The starting design is an 82-residue helical minibinder set against the strands and loops of a bacterial protein known as viral histone-like protein.

Target sequence: MRREPSDHGPRGTLEDEVAGISKSETLNRLSEKTGLAKKQVATVLEELAMLAYKEARNGFTFPGVGKLVVVDRKARMGRNPATGEAISIPAKRVLKFRIAKQAKDSVLAKRTK

Starting binder: PSEETLRRMRSILSQFAPSFIEEIRDLIREGAAADDDPDGDVDADELIEIHREYYPEVLEIVKANGVSPKDFLAFAIEEARQ

In silico complex, binder last:
């Protein structure tokens, strides 16, 4: 591990509990598992993200993880809960990520305890 | 959540007209019907966006009572599902 010479500020710095592995560690582990160079792995991940952005309006599946989709929220009439005043809420496109059942099952499965 | 946390959130909820929960319930129904995806119908972040834009007073009242808007709106979604 070689963080820049003075670790912290940006990336959990003390002996803080790590929220998750870094991008560099992700690349290292994928490189080791696949036999691909770290740079090749980085390129694949970058191209995967760009493809996902381009295809999201049709729904883009990250195999084993989930689906990136654009969802249209319809126009509706709402009412201010504090004042009772009616208000028109316009339609809006919302970007959502639907987690795959496989991922939920794998991550949230009840462990024998 | 703890009984204390639930009691606090119910107290805040009582300050709003009944339409507050009814509208959340309507959004849940709309999402489920349009999407056939009950996990993706409505979440707290989406409600924060709606309330920030159209009902900012709701978020101010929640914050003034010492509860995070995200926690409160997640609670409201669960109430609406009952």
């Amino acid at each position: 591990m070689r963080r820049e010479p003075s670790d912290h500020g940006p990336r959990g710095t003390l002996e803080d509990e790590v929220a998750g592995i870094s991008k560099s560690e992700t690349l290292n582990r994928l490189s080791e598992k696949t036999g691909l160079a770290k740079k090749q792995v980085a390129t694949v991940l970058e191209e995967l993200a760009m493809l996902a952005y381009k295809e999201a309006r049709n729904g883009f599946t990250f195999p084993g993880v989930g689906k990136l989709v654009v969802v249209d929220r319809k126009a509706r009439m709402g009412r201010n809960p504090a004042t009772g005043e009616a208000i028109s809420i316009p339609a809006k496109r919302v970007l959502k990520f639907r987690i795959a059942k496989q991922a939920k099952d794998s991550v949230l499965a009840k462990r024998t305890k | 959540p703890s009984e204390e946390t639930l009691r606090r959130m119910r107290s805040i909820l009582s300050q709003f007209a009944p339409s507050f929960i009814e509208e959340i319930r309507d959004l849940i129904r709309e999402g489920a019907a349009a999407d056939d995806d009950p996990d993706g119908d409505v979440d707290a972040d989406e409600l924060i966006e709606i309330h920030r834009e159209y009902y900012p007073e709701v978020l101010e009242i929640v914050k003034a009572n010492g509860v995070s808007p995200k926690d409160f709106l997640a609670f409201a979604i669960e109430e609406a599902r009952q």

The binder covers two areas. Its F16, A17, F20, Y55 and V58 gather around P81 in a target loop, with Y54 nearby on the target's I87, I89 and P90. Its acidic residues, including D35, D37 and E46, face a basic patch formed by the target's R73, K96 and R98. All structures and binding outcomes here come from computed models rather than measurements.

## Trial 1: Position 27

The first swap is L to D at position 27, where the binder's leucine rests against the target's R76. Compared with the starting design, the variant shows a predicted loss of affinity. No reliable complex emerges to explain why, though a short, charged aspartate may be a poor substitute for leucine's nonpolar surface. The start remains the running best.

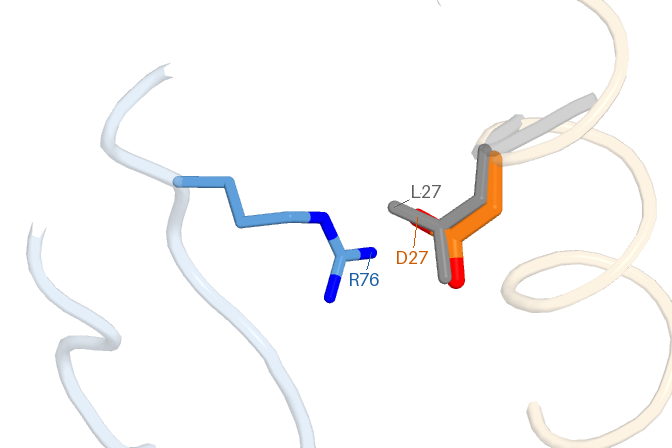
L to D at position 27, laid onto the earlier pose near the target's R76, with the old side chain gray, the new one orange and target residues blue. Throughout, dashed lines are the polar contacts of just the one model drawn; the discussion ignores those that don't recur across predictions.

## Trial 2: Positions 46 and 76

This trial pairs E to D at position 46 with A to L at position 76. The binder's E46 forms salt bridges with the target's R73 and K96, while its A76 has no lasting contact. With these swaps, the modelled association seems to hold. D46 bridges only to K96, L76 stays off the target, and the binder's E23 gains a bridge to the target's R76. Keeping the negative charge may make the shorter side chain tolerable. Neither swap is kept.

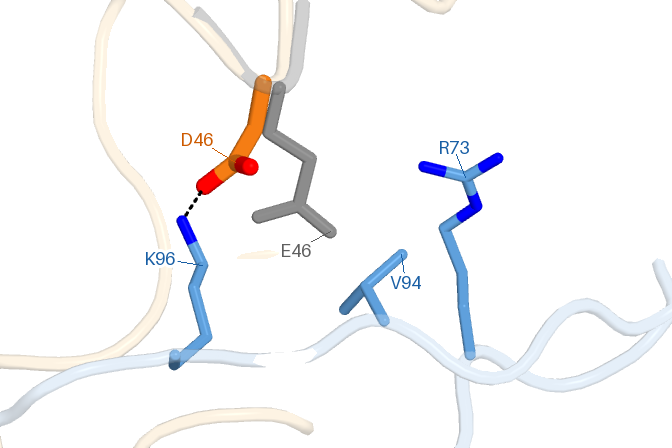
E to D at position 46, with the target's R73, V94 and K96.

## Trial 3: Positions 36 and 57

The swaps are D to G at position 36, a loop site without steady target contact, and E to N at position 57, which hydrogen-bonds to the target's N80. Put simply, the pair is predicted to make the binder stick more tightly. N57 keeps that bond, the binder's A17 settles against the target's P81, and its G31 gains a backbone hydrogen bond to R98, although contacts with the target's R76 and G78 drop away. A freer loop or a shorter, neutral partner for N80 could be responsible. Both swaps enter the running best.

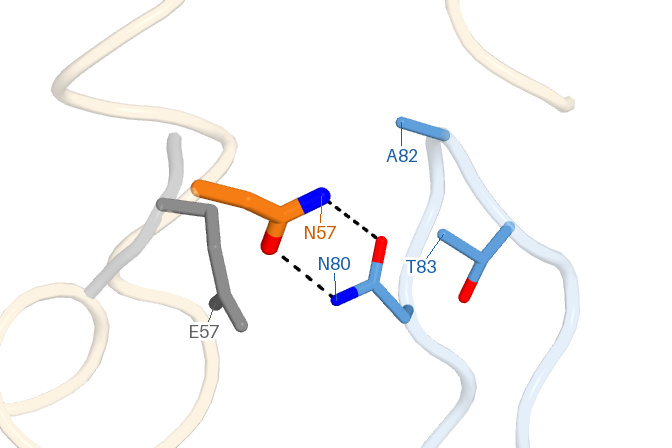
E to N at position 57, with the target's N80, A82 and T83.

## Trial 4: Positions 31 and 41

G to A at position 31 comes with D to F at position 41. The old residues make backbone hydrogen bonds to the target's R98 and K96, respectively. What the pair does, basically, is leave predicted binding about where it was. F41 lies against the target's V69, K96, F97 and R98, but A31 loses the R98 bond and only grazes R73. Gains and losses may cancel, and neither swap is kept.

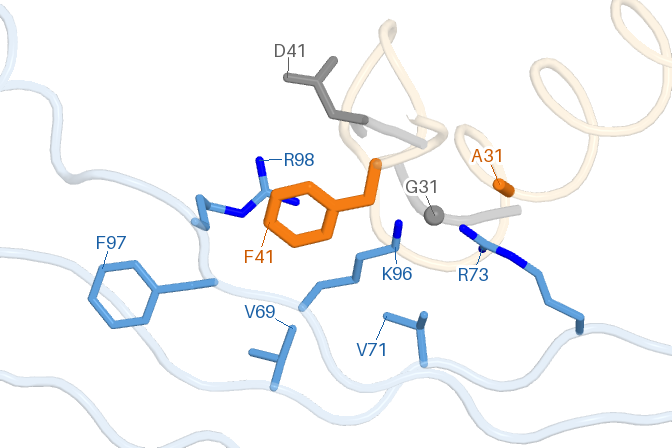
D to F at position 41 and G to A at position 31, with the target's V69, R73, K96, F97 and R98.

## Trial 5: Positions 16 and 23

Next come F to V at position 16 and E to Q at position 23. F16 covers the target's P81 and A82, while E23 touches G78 and hydrogen-bonds to the backbone of R79. The variant shows reduced binding in the prediction. It cannot be placed reliably, so lost aromatic cover over P81 is only a guess, and either swap could be responsible. Both are dropped.

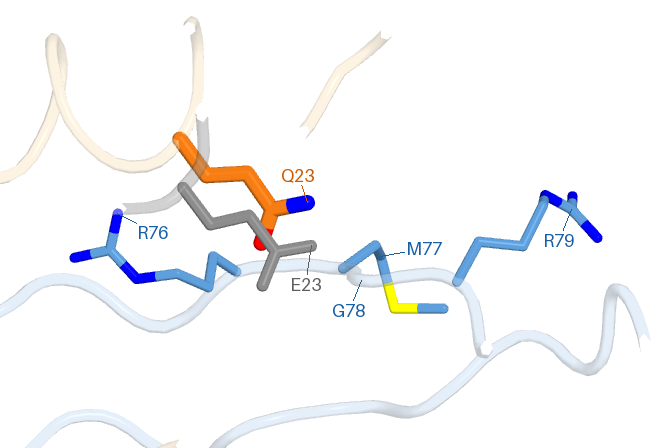
E to Q at position 23, with the target's R76, M77, G78 and R79.

## Trial 6: Positions 16 and 46

F to R at position 16 replaces the ring over the target's P81 and A82, and E to R at position 46 replaces the acid bridging R73 and K96. In this variant, the binder's computed hold is far weaker. No trustworthy complex results. Repulsion at the basic patch and a charge beside the proline are both plausible causes. The running best stands.

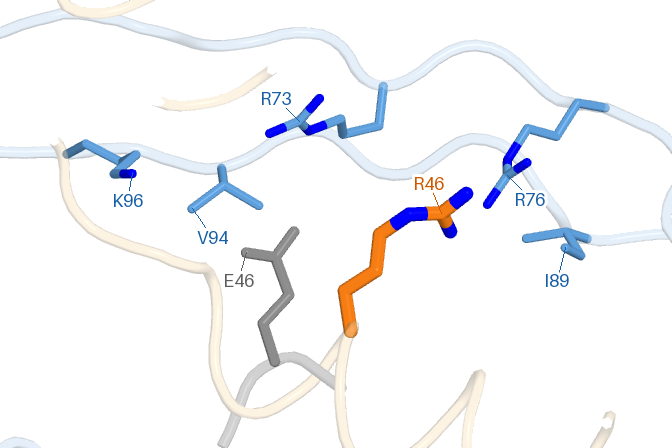
E to R at position 46, with the target's R73, R76 and K96.

## Trial 7: Position 31

G to D at position 31 adds a side chain where the binder's second helix makes a backbone hydrogen bond to the target's R98. In comparison to the running best, this binder shows a large gain in predicted affinity. D31 keeps that bond, contacts the target's V71, and forms salt bridges with R73, K96 and R98. The likely reason is a negative charge placed among these basic side chains, which the earlier alanine could not supply. The swap is carried forward.

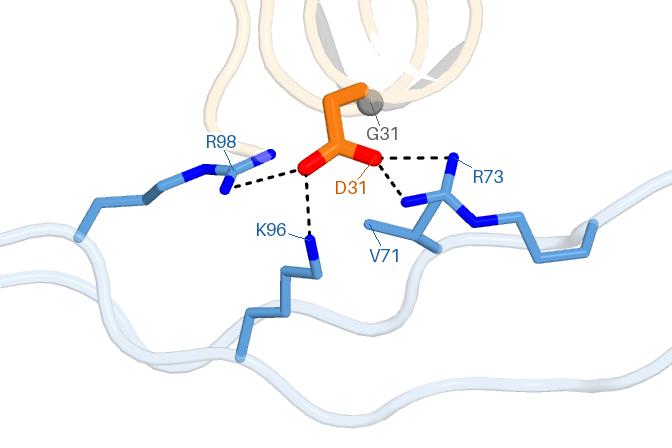
G to D at position 31, with the target's V71, R73, K96 and R98.

## Trial 8: Positions 20 and 54

F to Y at position 20 alters a ring touching the target's P81, and Y to E at position 54 removes one lying across I87, I89 and P90. With both swaps, the modelled association seems to deteriorate. Y20 still meets P81, while E54 bridges to the target's R76 but leaves P90. That nonpolar patch probably prefers a ring, though the new hydroxyl at position 20 may also matter. Neither swap stays.

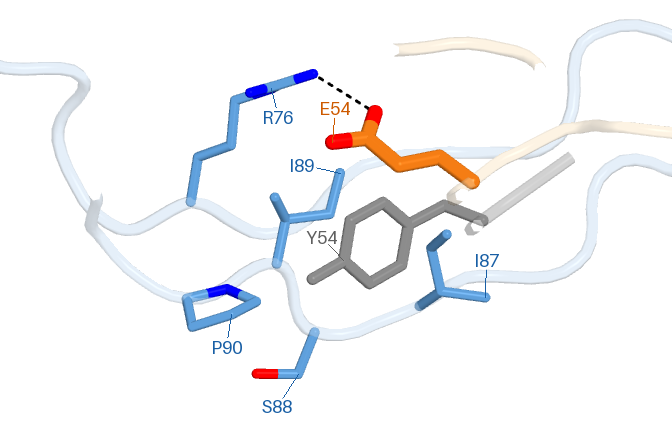
Y to E at position 54, with the target's R76, I87, I89 and P90.

## Trial 9: Position 50

I to E at position 50 changes a third-helix residue that just brushes the target's R76. The swap is predicted to make the binder stick less tightly. E50 forms a salt bridge with R76, but the binder's L27 and E30 lose contacts with the target's R73. The new charge pair may not repay that rearrangement, and isoleucine stays.

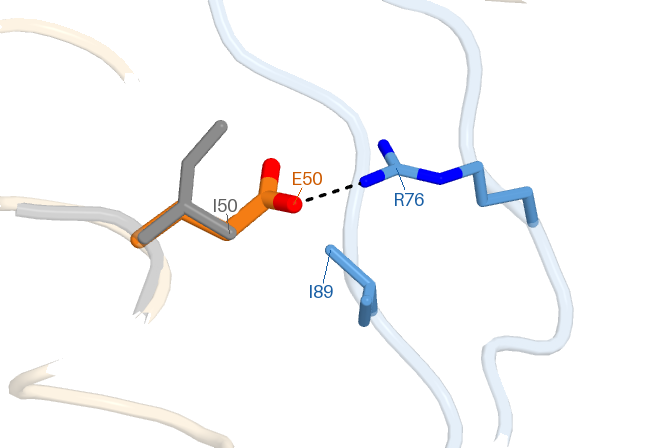
I to E at position 50, with the target's R76 and I89.

## Trial 10: Position 60

E to A at position 60 trims a fourth-helix residue with no persistent target contact. This leaves computed binding essentially as it was. Alanine does not engage the target either, which probably explains the indifference. The running best is unchanged.

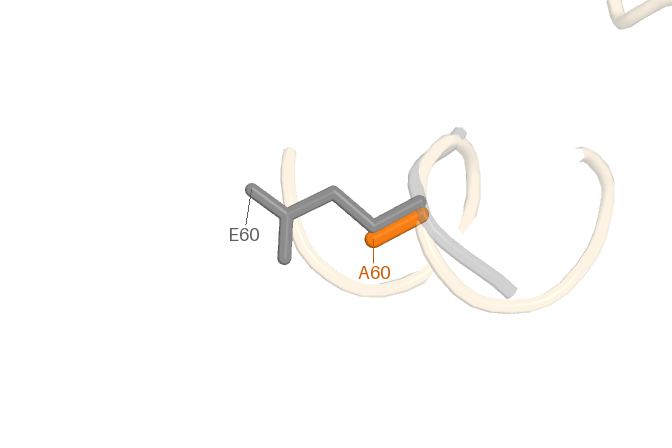
E to A at position 60, with no target residue close enough to draw.

## Trial 11: Position 35

D to G at position 35 removes a loop side chain that forms a salt bridge with the target's R98. The variant shows improved predicted binding. G35 makes a backbone hydrogen bond to R98, and the binder's D37 now leans on that arginine, although its E30 loses contacts with the target's R73 and K74. With D31 already pairing with R98, loop flexibility may be worth more than another acid. This becomes the running best.

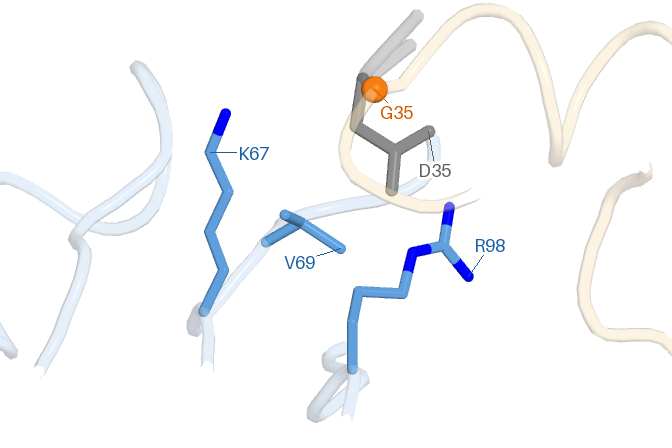
D to G at position 35, with the target's K67, V69 and R98.

## Trial 12: Position 57

N to V at position 57 replaces the amide that hydrogen-bonds to the target's N80. In this variant, the binder's modelled hold is weaker. Valine only skims N80 and A82, and the binder's F16, A17 and Y55 lose contacts nearby. Both glutamate and asparagine can bond to N80, suggesting that this site needs a polar group. N57 stays.

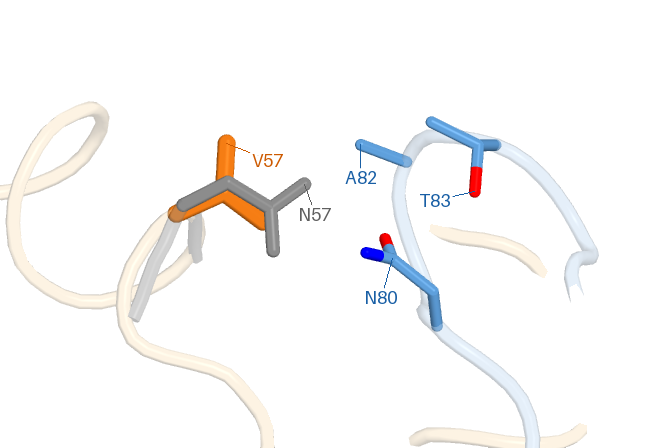
N to V at position 57, with the target's N80, A82 and T83.

## Trial 13: Position 15

Q to I at position 15 changes a first-helix residue at the fringe of the target's P81. Against the running best, this binder shows no real change in predicted affinity. Isoleucine is just as peripheral, so its nonpolar surface probably buries little. The swap is not kept.

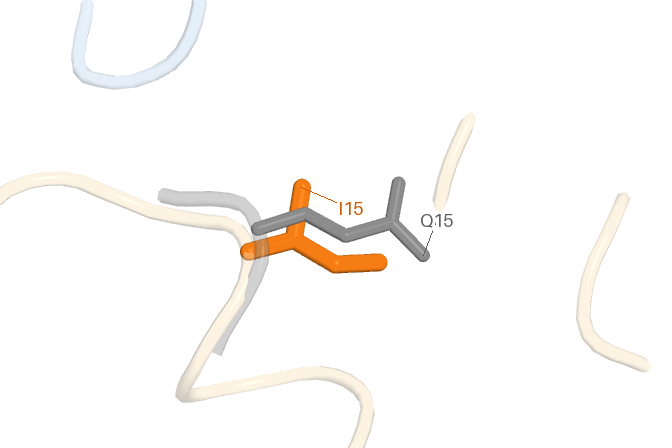
Q to I at position 15, with no target residue near enough to show.

## Trial 14: Position 46

E to Q at position 46 neutralizes the side chain bridging the target's R73 and K96. With this swap, the computed association seems to deteriorate. Q46 retains only a hydrogen bond to K96. Because glutamine is nearly the same size as glutamate, the lost charge is the likely cause. E46 stays.

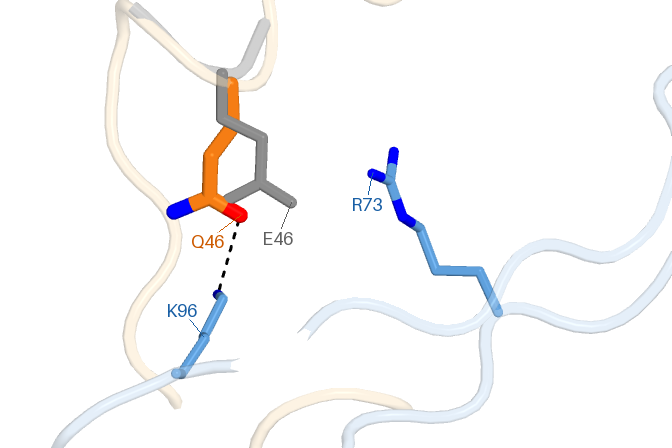
E to Q at position 46, with the target's R73 and K96.

## Trial 15: Position 19

S to N at position 19 lengthens a residue in light contact with the target's R79 and P81. Put simply, the binder is expected to stick much as before. N19 adds a hydrogen bond to the backbone of R79, but this may merely replace a bond to water. Serine is retained.

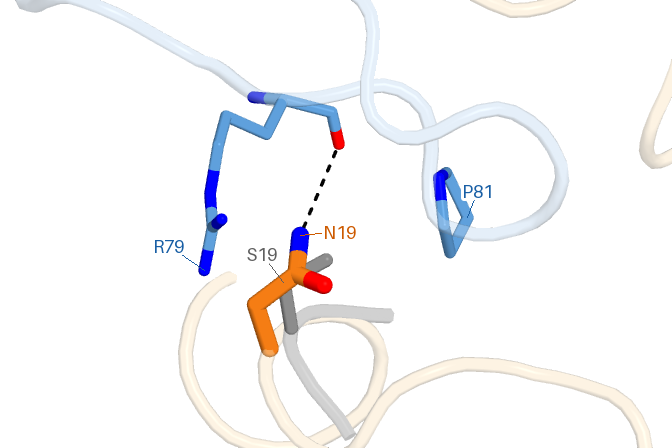
S to N at position 19, with the target's R79 and P81.

## Trial 16: Position 58

V to F at position 58 enlarges a side chain nestled against the target's P81. What this does is sharply reduce predicted binding. F58 still touches P81, and the binder's G35 loses its bond to the target's R98 while other contacts form. These changes do not clearly explain so large a drop, though the ring may crowd its neighbors. Valine stays.

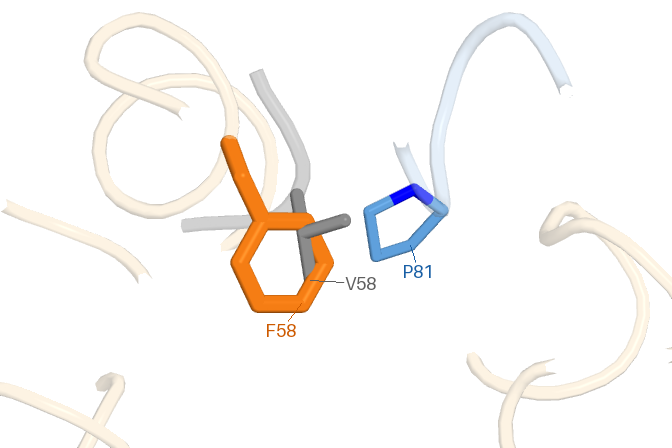
V to F at position 58, with the target's P81.

## Trial 17: Position 46

E to Y at position 46 puts an aromatic ring where glutamate pairs with the target's R73 and K96. In this variant, the binder's predicted hold is far weaker. There is no dependable structure to inspect, but added bulk on top of lost charge could explain why tyrosine fares worse than glutamine. The swap is dropped.

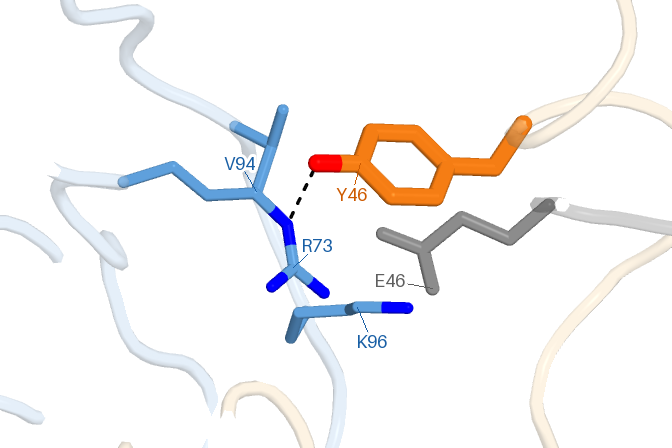
E to Y at position 46, with the target's R73, V94 and K96.

## What the predictions favor

The best design overall comes from trial 11 and is predicted to bind far better than the start. It carries G to D at position 31, D to G at positions 35 and 36, and E to N at position 57.

Final binder: PSEETLRRMRSILSQFAPSFIEEIRDLIREDAAAGGDPDGDVDADELIEIHREYYPNVLEIVKANGVSPKDFLAFAIEEARQ

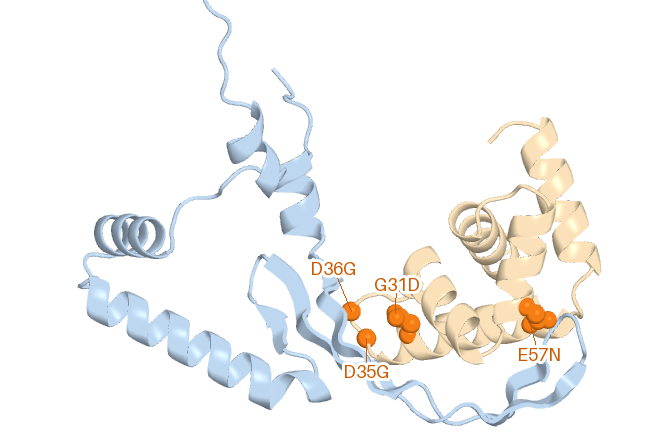
The final complex, with the target pale blue, the binder pale orange and side chains that differ from the start as orange spheres.

At the target's R73, K96 and R98, the predictions favor well-placed acids: aspartate at binder position 31 and glutamate at 46, where aspartate also appears tolerable. In the adjoining binder loop they favor glycine at 35 and possibly at 36, which is never tested alone.

Around the target's P81, the favored binder keeps aromatic F16, F20 and Y55, a compact V58, and a polar residue at 57 to meet N80. Its A17, E23 and Y55 hydrogen-bond to the target's backbone, Y54 covers the I87, I89 and P90 patch, and L27 lies against R73. Support for the residues at 16, 20, 23 and 54 rests on contacts and paired swaps.

The swaps tried at binder positions 15, 19 and 60 make little difference. The predictions argue against removing the acid at 46, placing a large ring at 58, making 57 nonpolar, or adding acids at 27 and 50 simply because a target arginine is close.